# Mutating an antibody Fv against a winged helix protein

The target is a winged helix DNA-binding domain-containing protein, possibly just one domain of it. The binder is an antibody Fv, numbered sequentially along each chain.

Target sequence: MIEAFQNINKAFESKVRLGIMAVLMVNEEADFNFLKEQLSLTDGNLASHTRALEELGYIECSKGFVGRKPRTVFRATKQGREAFKSHIEALENFLKST

Starting design: VH: DVQLQESGPSLVKPSQTLSLTCSVTGDSIDDRPWSWIRKFPGNRLEYMGYVTYIGRARYNPSLKSRISITRDTSKNQYYLDLNSVTTEDTATYYCANKDGTYWGQGTLVTVSA VL: DIVLTQSPATLSVTPGNSVSLSCRASQSVSDNLHWYQQKSHESPRLLIKAAAELMSGIPSRFSGSGSGTDFTLSINSVETEDFGMYFCQQDYFTNLTFGGGTKLEIK

Structure prediction before any mutation:
């Protein structure tokens, strides 16, 4: 069905952005280093994709310090969690229509 | 103000299924991953498993296929089922969010003939 | 499975003195190491997350350090309310595990 195909979320066509969201669907939060290590990314690649997800409203970022070390923490927003769930549902529906 | 409360039997016979409920108030259960943890006599903690935002569960391999963690978002509750219990399953059982910032009070379950 | 080995098993201390509790992971867990306190007849309480982040409401005499495989919880000037069990816990891997615990008791 063309409608099921059109419901596939373009933001998640990037495996990096899909992977970031997948980690945040298991964890209430994840810091930059955790995401980098779990997904085997470079700093720049991770920073670019988290910025894109934040601009979409799918994740939020808290920047702070633990001691004197900077720490950046990400959380999925409710909008992002719903977008991820809808994306998985759209893929399931698309497969059923083929 | 998130609050968790465990409920269920305090005594279970060997070979039966231990079934517990965690009731959550102050938050929707589909807005966090939720866990079951138990404390054995002798003060050892065991992480039993958790259910994710999409309702998929992950389990401690040591519990093999004996464990099931499920949820009912309409009741704002999640559940532990532990099959084929033995006296070694005697413990205080806790519900908590996965990050461990909110805990129930714990419920002692004794497995005895 | 990731084994977390805590030492010592029991630590006796006079109030006012400082102590350090050790947690060693069998593989690197990066900074994904958390510390819990559990007093008698209470639920566990998260003290420190991500190796060193002190949780809101926890006294500043508690601190954490380490990364990878070696982690330390420090309590500066132990108070009587600090006695109880201390557990480390990792969530770097899918199978979350606790350490065996350290009992902090009055000397």
């Amino acid at each position: 069905m063309i409608e099921a195909f059109q419901n596939i979320n373009k933001a998640f066509e990037s495996k990096v952005r899909l992977g970031i969201m997948a980690v945040l669907m298991v964890n209430e939060e994840a810091d930059f280093n955790f995401l980098k290590e779990q997904l085997s990314l470079t700093d720049g690649n991770l920073a670019s994709h988290t910025r894109a997800l934040e601009e979409l409203g799918y994740i939020e970022c808290s920047k702070g310090f633990v001691g004197r070390k900077p720490r950046t923490v990400f959380r999925a927003t409710k909008q992002g969690r719903e977008a991820f769930k809808s994306h998985i549902e759209a893929l399931e529906n698309f497969l059923k229509s083929t | 103000d998130v609050q968790l409360q465990e409920s269920g039997p305090s005594l279970v016979k060997p070979s039966q299924t231990l079934s517990l409920t965690c009731s959550v108030t102050g938050d929707s259960i589909d807005d966090r991953p939720w866990s079951w943890i138990r404390k054995f006599p002798g003060n050892r903690l065991e992480y039993m498993g958790y259910v994710t935002y999409i309702g998929r569960a992950r389990y401690n391999p040591s519990l093999k296929s004996r464990i099931s963690i499920t949820r009912d978002t309409s009741k704002n509750q999640y559940y532990l089922d532990l099959n084929s219990v033995t006296t070694e399953d005697t413990a205080t059982y806790y519900c908590a969010n996965k990050d461990g910032t909110y805990w129930g009070q714990g419920t002692l379950v004794t497995v005895s003939a | 499975d990731i084994v977390l080995t805590q030492s010592p098993a029991t630590l006796s201390v006079t109030p006012g003195n400082s102590v350090s509790l050790s947690c060693r992971a069998s593989q690197s867990v990066s900074d994904n190491l958390h510390w819990y306190q559990q007093k008698s007849h209470e639920s566990p309480r998260l003290l420190i997350k991500a190796a060193a982040e002190l949780m809101s409401g926890i006294p500043s005499r508690f601190s954490g350090s380490g990364s990878g495989t070696d982690f330390t919880l420090s309590i500066n000037s132990v108070e009587t309310e600090d006695f109880g069990m201390y557990f480390c816990q990792q969530d770097y891997f899918t199978n979350l595990t606790f350490g065996g615990g350290t009992k902090l008791e009055i000397k």

The target site includes helical residues (L24, M25, V26, F34, E37, Q38, K78, R81, F84, K85), loop residues (N27, E28, E29) and strand residues (V66, R71).

All structures and outcomes here come from model predictions, not experiments. Each step mutates the baseline, meaning the best design so far, and is compared with it.

## 1. Heavy-chain D30L and light-chain S30I

Heavy-chain D30 in CDR-H1 only grazes target R81 and K85, while light-chain S30 in CDR-L1 hydrogen-bonds to target E37. In the double variant, predicted recognition of the target is much poorer.

The model cannot place the binder with confidence. Isoleucine lacks serine's hydrogen-bonding hydroxyl, and both mutations put hydrophobic groups near charges, but either could be responsible. Neither is kept.

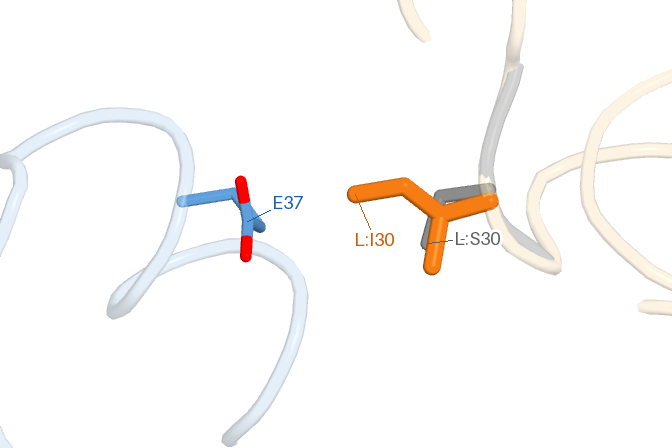
Light-chain S30I is shown by target E37, with the old side chain in gray, the new one in orange and target residues in blue. Each close-up shows one of several predicted models, with close polar atoms joined by dashes; only those that persist from model to model count as bonds in the text.

## 2. Heavy-chain Y53L

Y53 in CDR-H2 rests against target L24, M25 and R81 and makes a backbone-to-backbone hydrogen bond with M25. Upon Y53L, the complex is predicted to form less readily.

Leucine retains that bond and the M25 and R81 contacts but loses L24. An aromatic ring probably fills this space better, and Y53 stays.

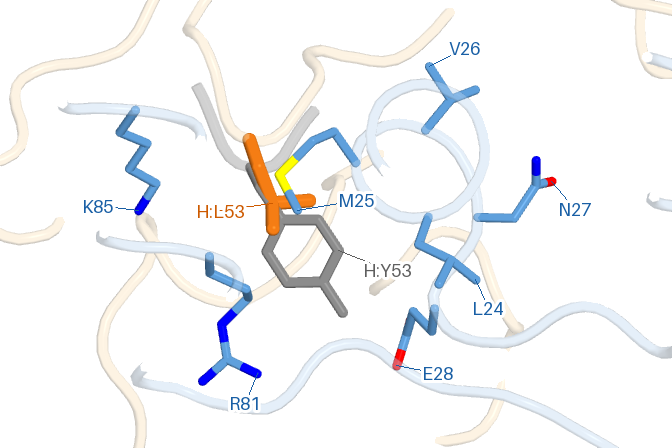
Heavy-chain Y53L is shown with target L24 through E28, R81 and K85.

## 3. Heavy-chain T52S

T52 in CDR-H2 lies against target V26. In the T52S variant, the modelled interaction with the target is preserved.

Serine still touches V26, and heavy-chain P33 and K98 gain contacts with it. Threonine's methyl group seems dispensable, but without a gain the baseline stands.

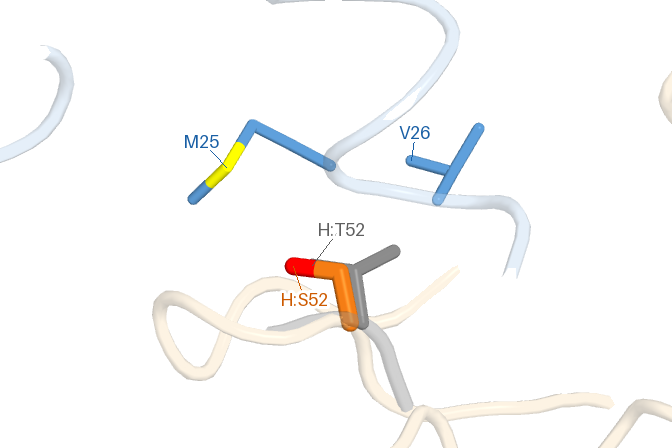
Heavy-chain T52S is shown with target M25 and V26.

## 4. Heavy-chain D30E

D30 sits at the rim of the interface, scarcely reaching target R81 and K85. For D30E, predicted binding is about unchanged from the baseline.

Glutamate carries the same charge and remains just as peripheral, which likely explains the tie. D30 is retained.

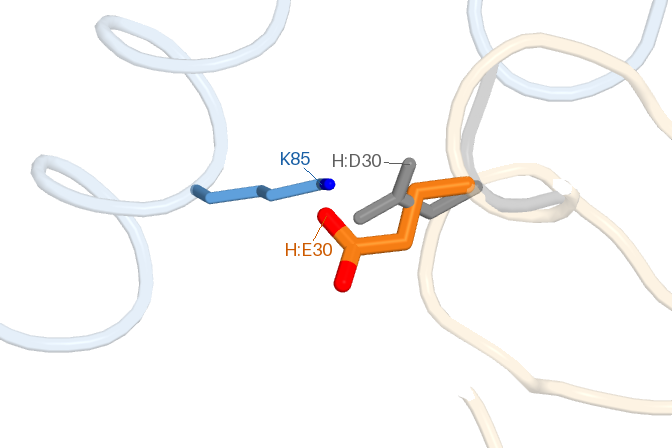
Heavy-chain D30E is shown with target K85.

## 5. Light-chain Y92N

Y92 in CDR-L3 lies against target F34 and E37, hydrogen-bonds to E37 and makes a backbone hydrogen bond to Q38. In the Y92N variant, predicted recognition is much poorer.

Asparagine holds no lasting contact. Heavy-chain Y53 also loses its backbone bond to target M25, while new contacts appear with target V23, V26 and E92. This suggests that the binder shifts without the tyrosine as an anchor. The mutation is dropped.

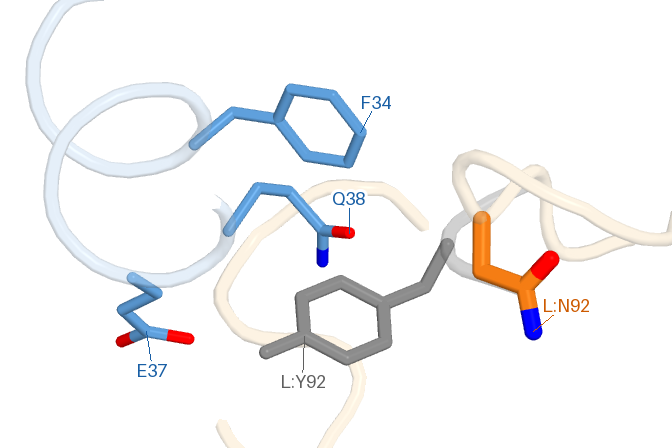
Light-chain Y92N is shown with target F34, E37 and Q38.

## 6. Heavy-chain I54L

I54 in CDR-H2 leans on target K85. Upon I54L, the complex is predicted to form more readily.

Leucine touches target M25 as well as K85. It branches farther from the backbone than isoleucine, which probably lets it reach both the methionine and the lysine's hydrocarbon stem. I54L joins the baseline.

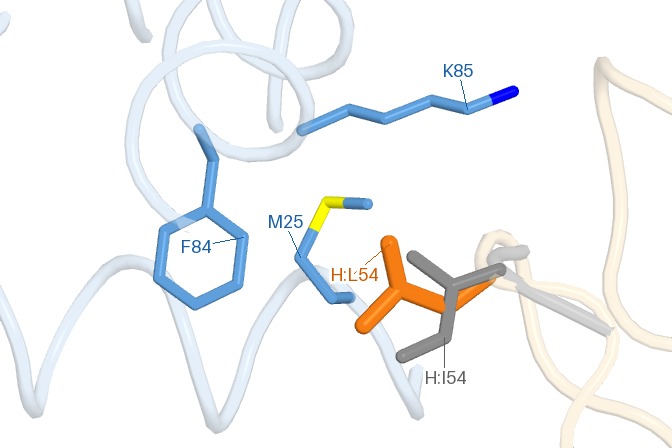
Heavy-chain I54L is shown with target M25, F84 and K85.

## 7. Light-chain E53V

E53 in CDR-L2 touches target V66 and forms a salt bridge with target R71. In the E53V variant, the modelled interaction is strengthened.

Valine sits against both residues, although the bridge is gone and light-chain K49 now lies near the like charge of target R71. Salt bridges must repay the cost of shedding water, so a compact nonpolar contact may be worth more here. E53V is carried forward.

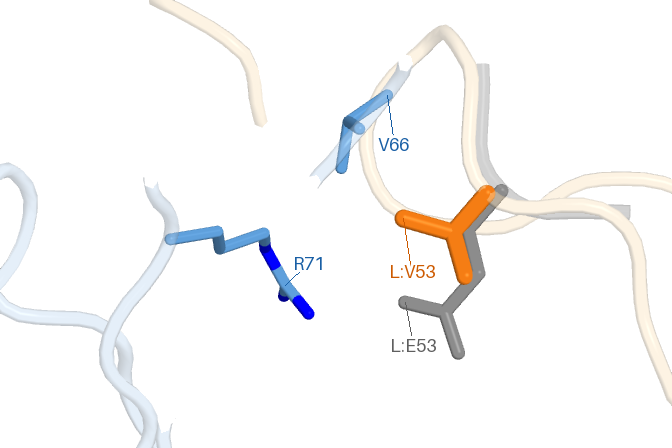
Light-chain E53V is shown with target V66 and R71.

## 8. Light-chain Y92S

In the current baseline, Y92 rests on target F34 and hydrogen-bonds to E37. For Y92S, predicted binding falls far below the baseline.

Serine makes only a backbone hydrogen bond to target Q38. Like asparagine, it is probably too short to stand in for a ring that covers F34 and carries a hydroxyl out to E37. Y92 stays.

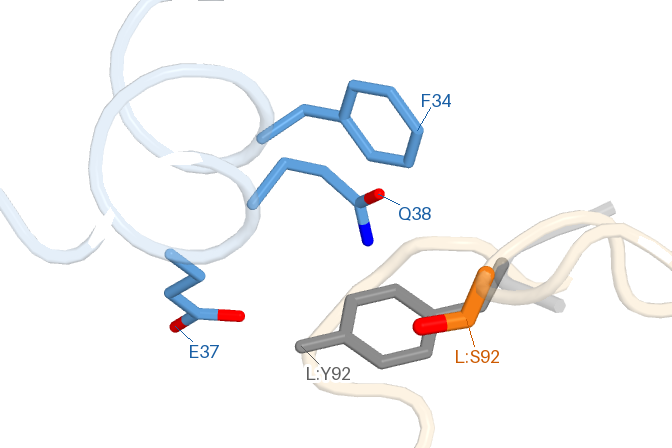
Light-chain Y92S is shown with target F34, E37 and Q38.

## 9. Heavy-chain D30E

On this baseline, D30 just brushes target R81. In the D30E variant, predicted recognition is intact.

Glutamate gets no firmer hold, although heavy-chain L54 picks up target F84. Side-chain length seems to matter little at this edge, and the baseline is unchanged.

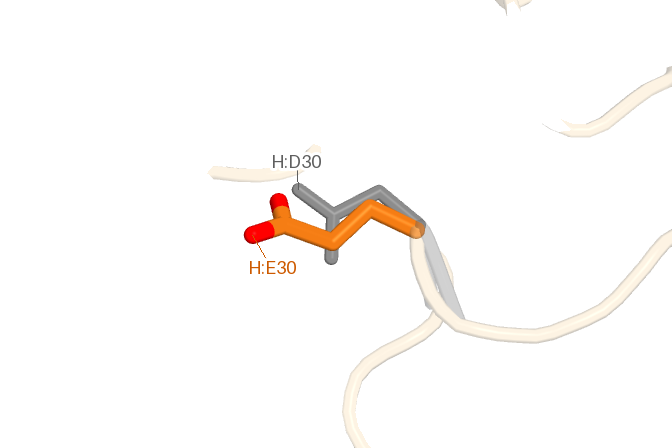
Heavy-chain D30E is shown with no target residue near enough to draw.

## 10. Heavy-chain P33K and light-chain V53Y

Heavy-chain P33 in CDR-H1 sits against target E28, and light-chain V53 against target V66 and R71. Upon the two mutations, the complex is predicted to form far less readily.

No reliable binding arrangement emerges. Both replacements are larger and could crowd the interface, even though lysine complements E28 in charge. Their effects cannot be separated, and both are discarded.

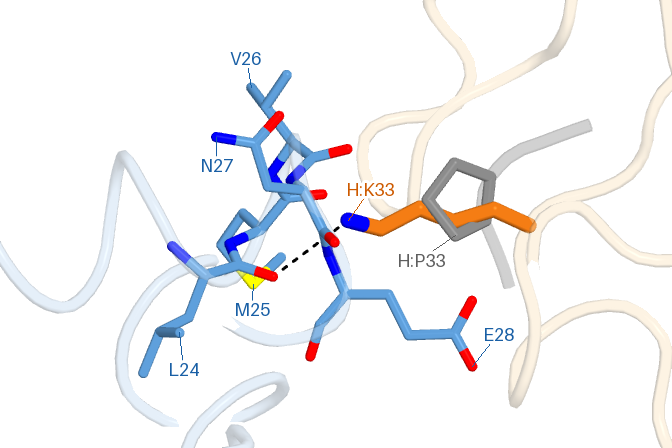
Heavy-chain P33K is shown with target L24 through E28.

## 11. Light-chain N32L and A50D

N32 in CDR-L1 lies against target F34, and A50 in CDR-L2 is in marginal contact with target R71. In the double variant, the modelled interaction is greatly weakened.

L32 still touches F34. D50 forms a salt bridge with target R71 but also sits near the acidic target residues E29 and D31. Repulsion is a plausible cause, though the loss of asparagine's polar amide could contribute. Neither mutation is kept.

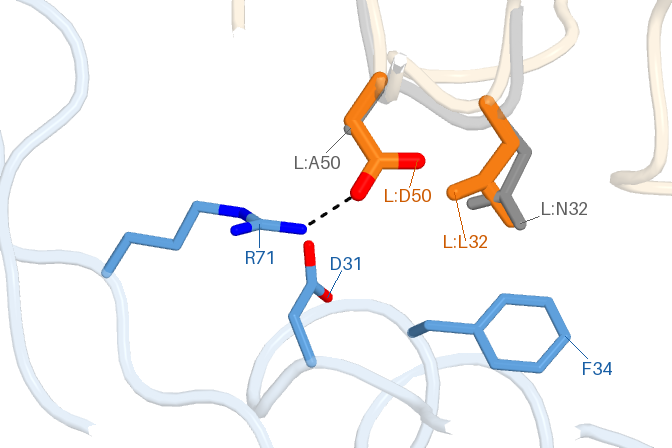
Light-chain N32L and A50D are shown with target D31, F34 and R71.

## 12. Light-chain N32W

N32 has target F34 as its partner. For N32W, predicted binding is weaker than the baseline.

Tryptophan spreads over target A30, D31 and F34, so lost contacts do not explain the result. A modest polar residue may suit this partly acidic surface better than a large hydrophobic one. N32 stays.

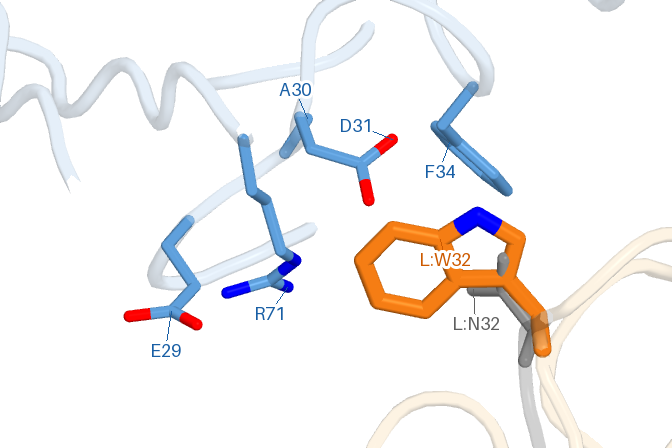
Light-chain N32W is shown with target E29, A30, D31, F34 and R71.

## 13. Heavy-chain P33V and light-chain D91S

Heavy-chain P33 rests on target E28, while light-chain D91 in CDR-L3 hardly reaches target F34. In the double variant, predicted recognition is better.

V33 keeps the E28 contact and adds a backbone hydrogen bond to it, while heavy-chain D99 loses its own. Heavy-chain L54, N97 and K98 gain contacts with target F84, E28 and V26, respectively. S91 remains marginal.

Valine offers a backbone NH that proline lacks, and serine removes a negative charge from a binder facing several acidic residues. Either could account for the gain, and both enter the baseline.

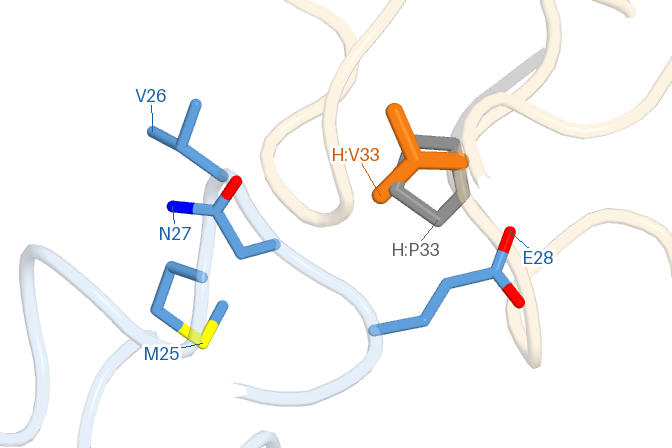
Heavy-chain P33V is shown with target M25, V26, N27 and E28.

## 14. Light-chain S91M

S91 only skims target F34. Upon S91M, the complex is predicted to form about as readily.

Methionine engages F34 no more closely, suggesting that this position tolerates neutral side chains of different sizes. S91 is retained.

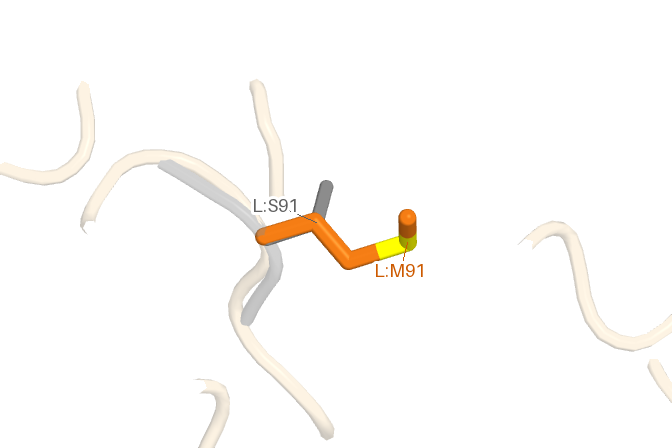
Light-chain S91M is shown with no target residue within drawing range.

## 15. Heavy-chain Y50R and Y53F

Y50 in CDR-H2 lies against target V26. Y53 now touches target M25, E28 and R81, with backbone hydrogen bonds to M25 and K85. In the double variant, the modelled interaction is greatly weakened.

F53 keeps all of those contacts, whereas R50 trades packing on V26 for a hydrogen bond to its backbone. Heavy-chain L54, N97 and K98 each lose a contact. A charge beside the hydrophobic V26 is the likelier problem, but neither mutation is tested alone. Both are dropped.

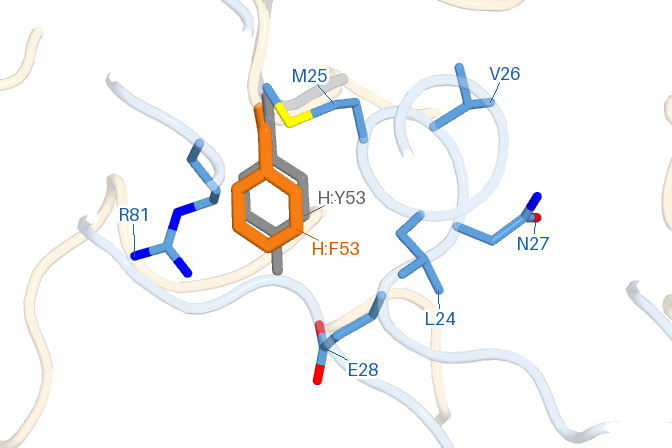
Heavy-chain Y53F is shown with target L24 through E28 and R81.

## 16. Heavy-chain D31G

D31 in CDR-H1 forms salt bridges with target K78 and R81. For D31G, predicted binding is about level with the baseline.

Glycine loses both bridges and barely reaches R81, while heavy-chain R56 gains a bridge to target E92. The original bridges may contribute little, or the new one may compensate. D31 stays.

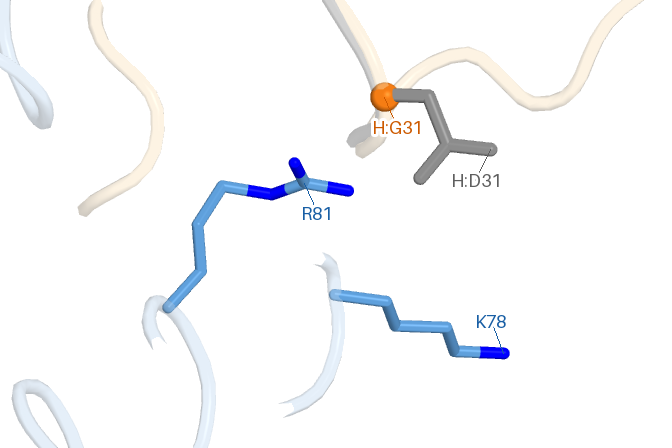
Heavy-chain D31G is shown with target K78 and R81.

## 17. Heavy-chain D30E

D30 still has only a glancing contact with target R81. In the D30E variant, predicted recognition is essentially the same.

This time glutamate forms a salt bridge with target K78, and heavy-chain D99 regains its backbone bond to target E28. As in step 16, charge pairing at this rim seems to count for little. D30 is retained.

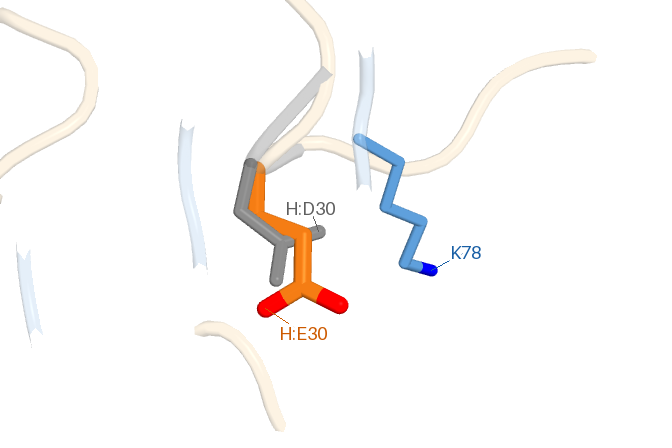
Heavy-chain D30E is shown with target K78.

## Final design

The best design is the baseline from step 13, carrying heavy-chain P33V and I54L and light-chain E53V and D91S. It is predicted to bind far better than the start, with a confidently modelled interface.

Final sequence: VH: DVQLQESGPSLVKPSQTLSLTCSVTGDSIDDRVWSWIRKFPGNRLEYMGYVTYLGRARYNPSLKSRISITRDTSKNQYYLDLNSVTTEDTATYYCANKDGTYWGQGTLVTVSA VL: DIVLTQSPATLSVTPGNSVSLSCRASQSVSDNLHWYQQKSHESPRLLIKAAAVLMSGIPSRFSGSGSGTDFTLSINSVETEDFGMYFCQQSYFTNLTFGGGTKLEIK

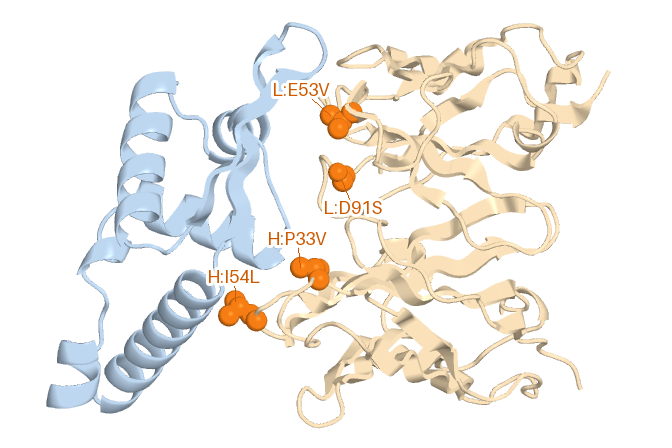
The final complex is shown with the target in pale blue, the binder in pale orange and side chains that differ from the start as orange spheres.

## What the predictions favor

The predictions favor tyrosine at light-chain 92, covering target F34 and hydrogen-bonding to E37. On the heavy chain, they favor tyrosine over leucine at 53, against target M25 and R81, and leucine at 54, against M25, F84 and K85. At light-chain 53, valine does better against target V66 and R71 than a salt-bridging glutamate.

In the final model, heavy-chain R32, V33, N97 and D99 surround target E28, and heavy-chain Y50, T52 and K98 meet V26. Heavy-chain V33 and a neutral residue at light-chain 91 are supported only as a pair. Heavy-chain 52 accepts serine, and adding or removing salt bridges at heavy-chain 30 and 31 makes little predicted difference.

The predictions argue against small polar residues at light-chain 92 and tryptophan at light-chain 32. Paired mutations give more tentative warnings against arginine at heavy-chain 50, an acid at light-chain 50, larger residues at heavy-chain 33 or light-chain 53, and hydrophobic residues at position 30 of either chain.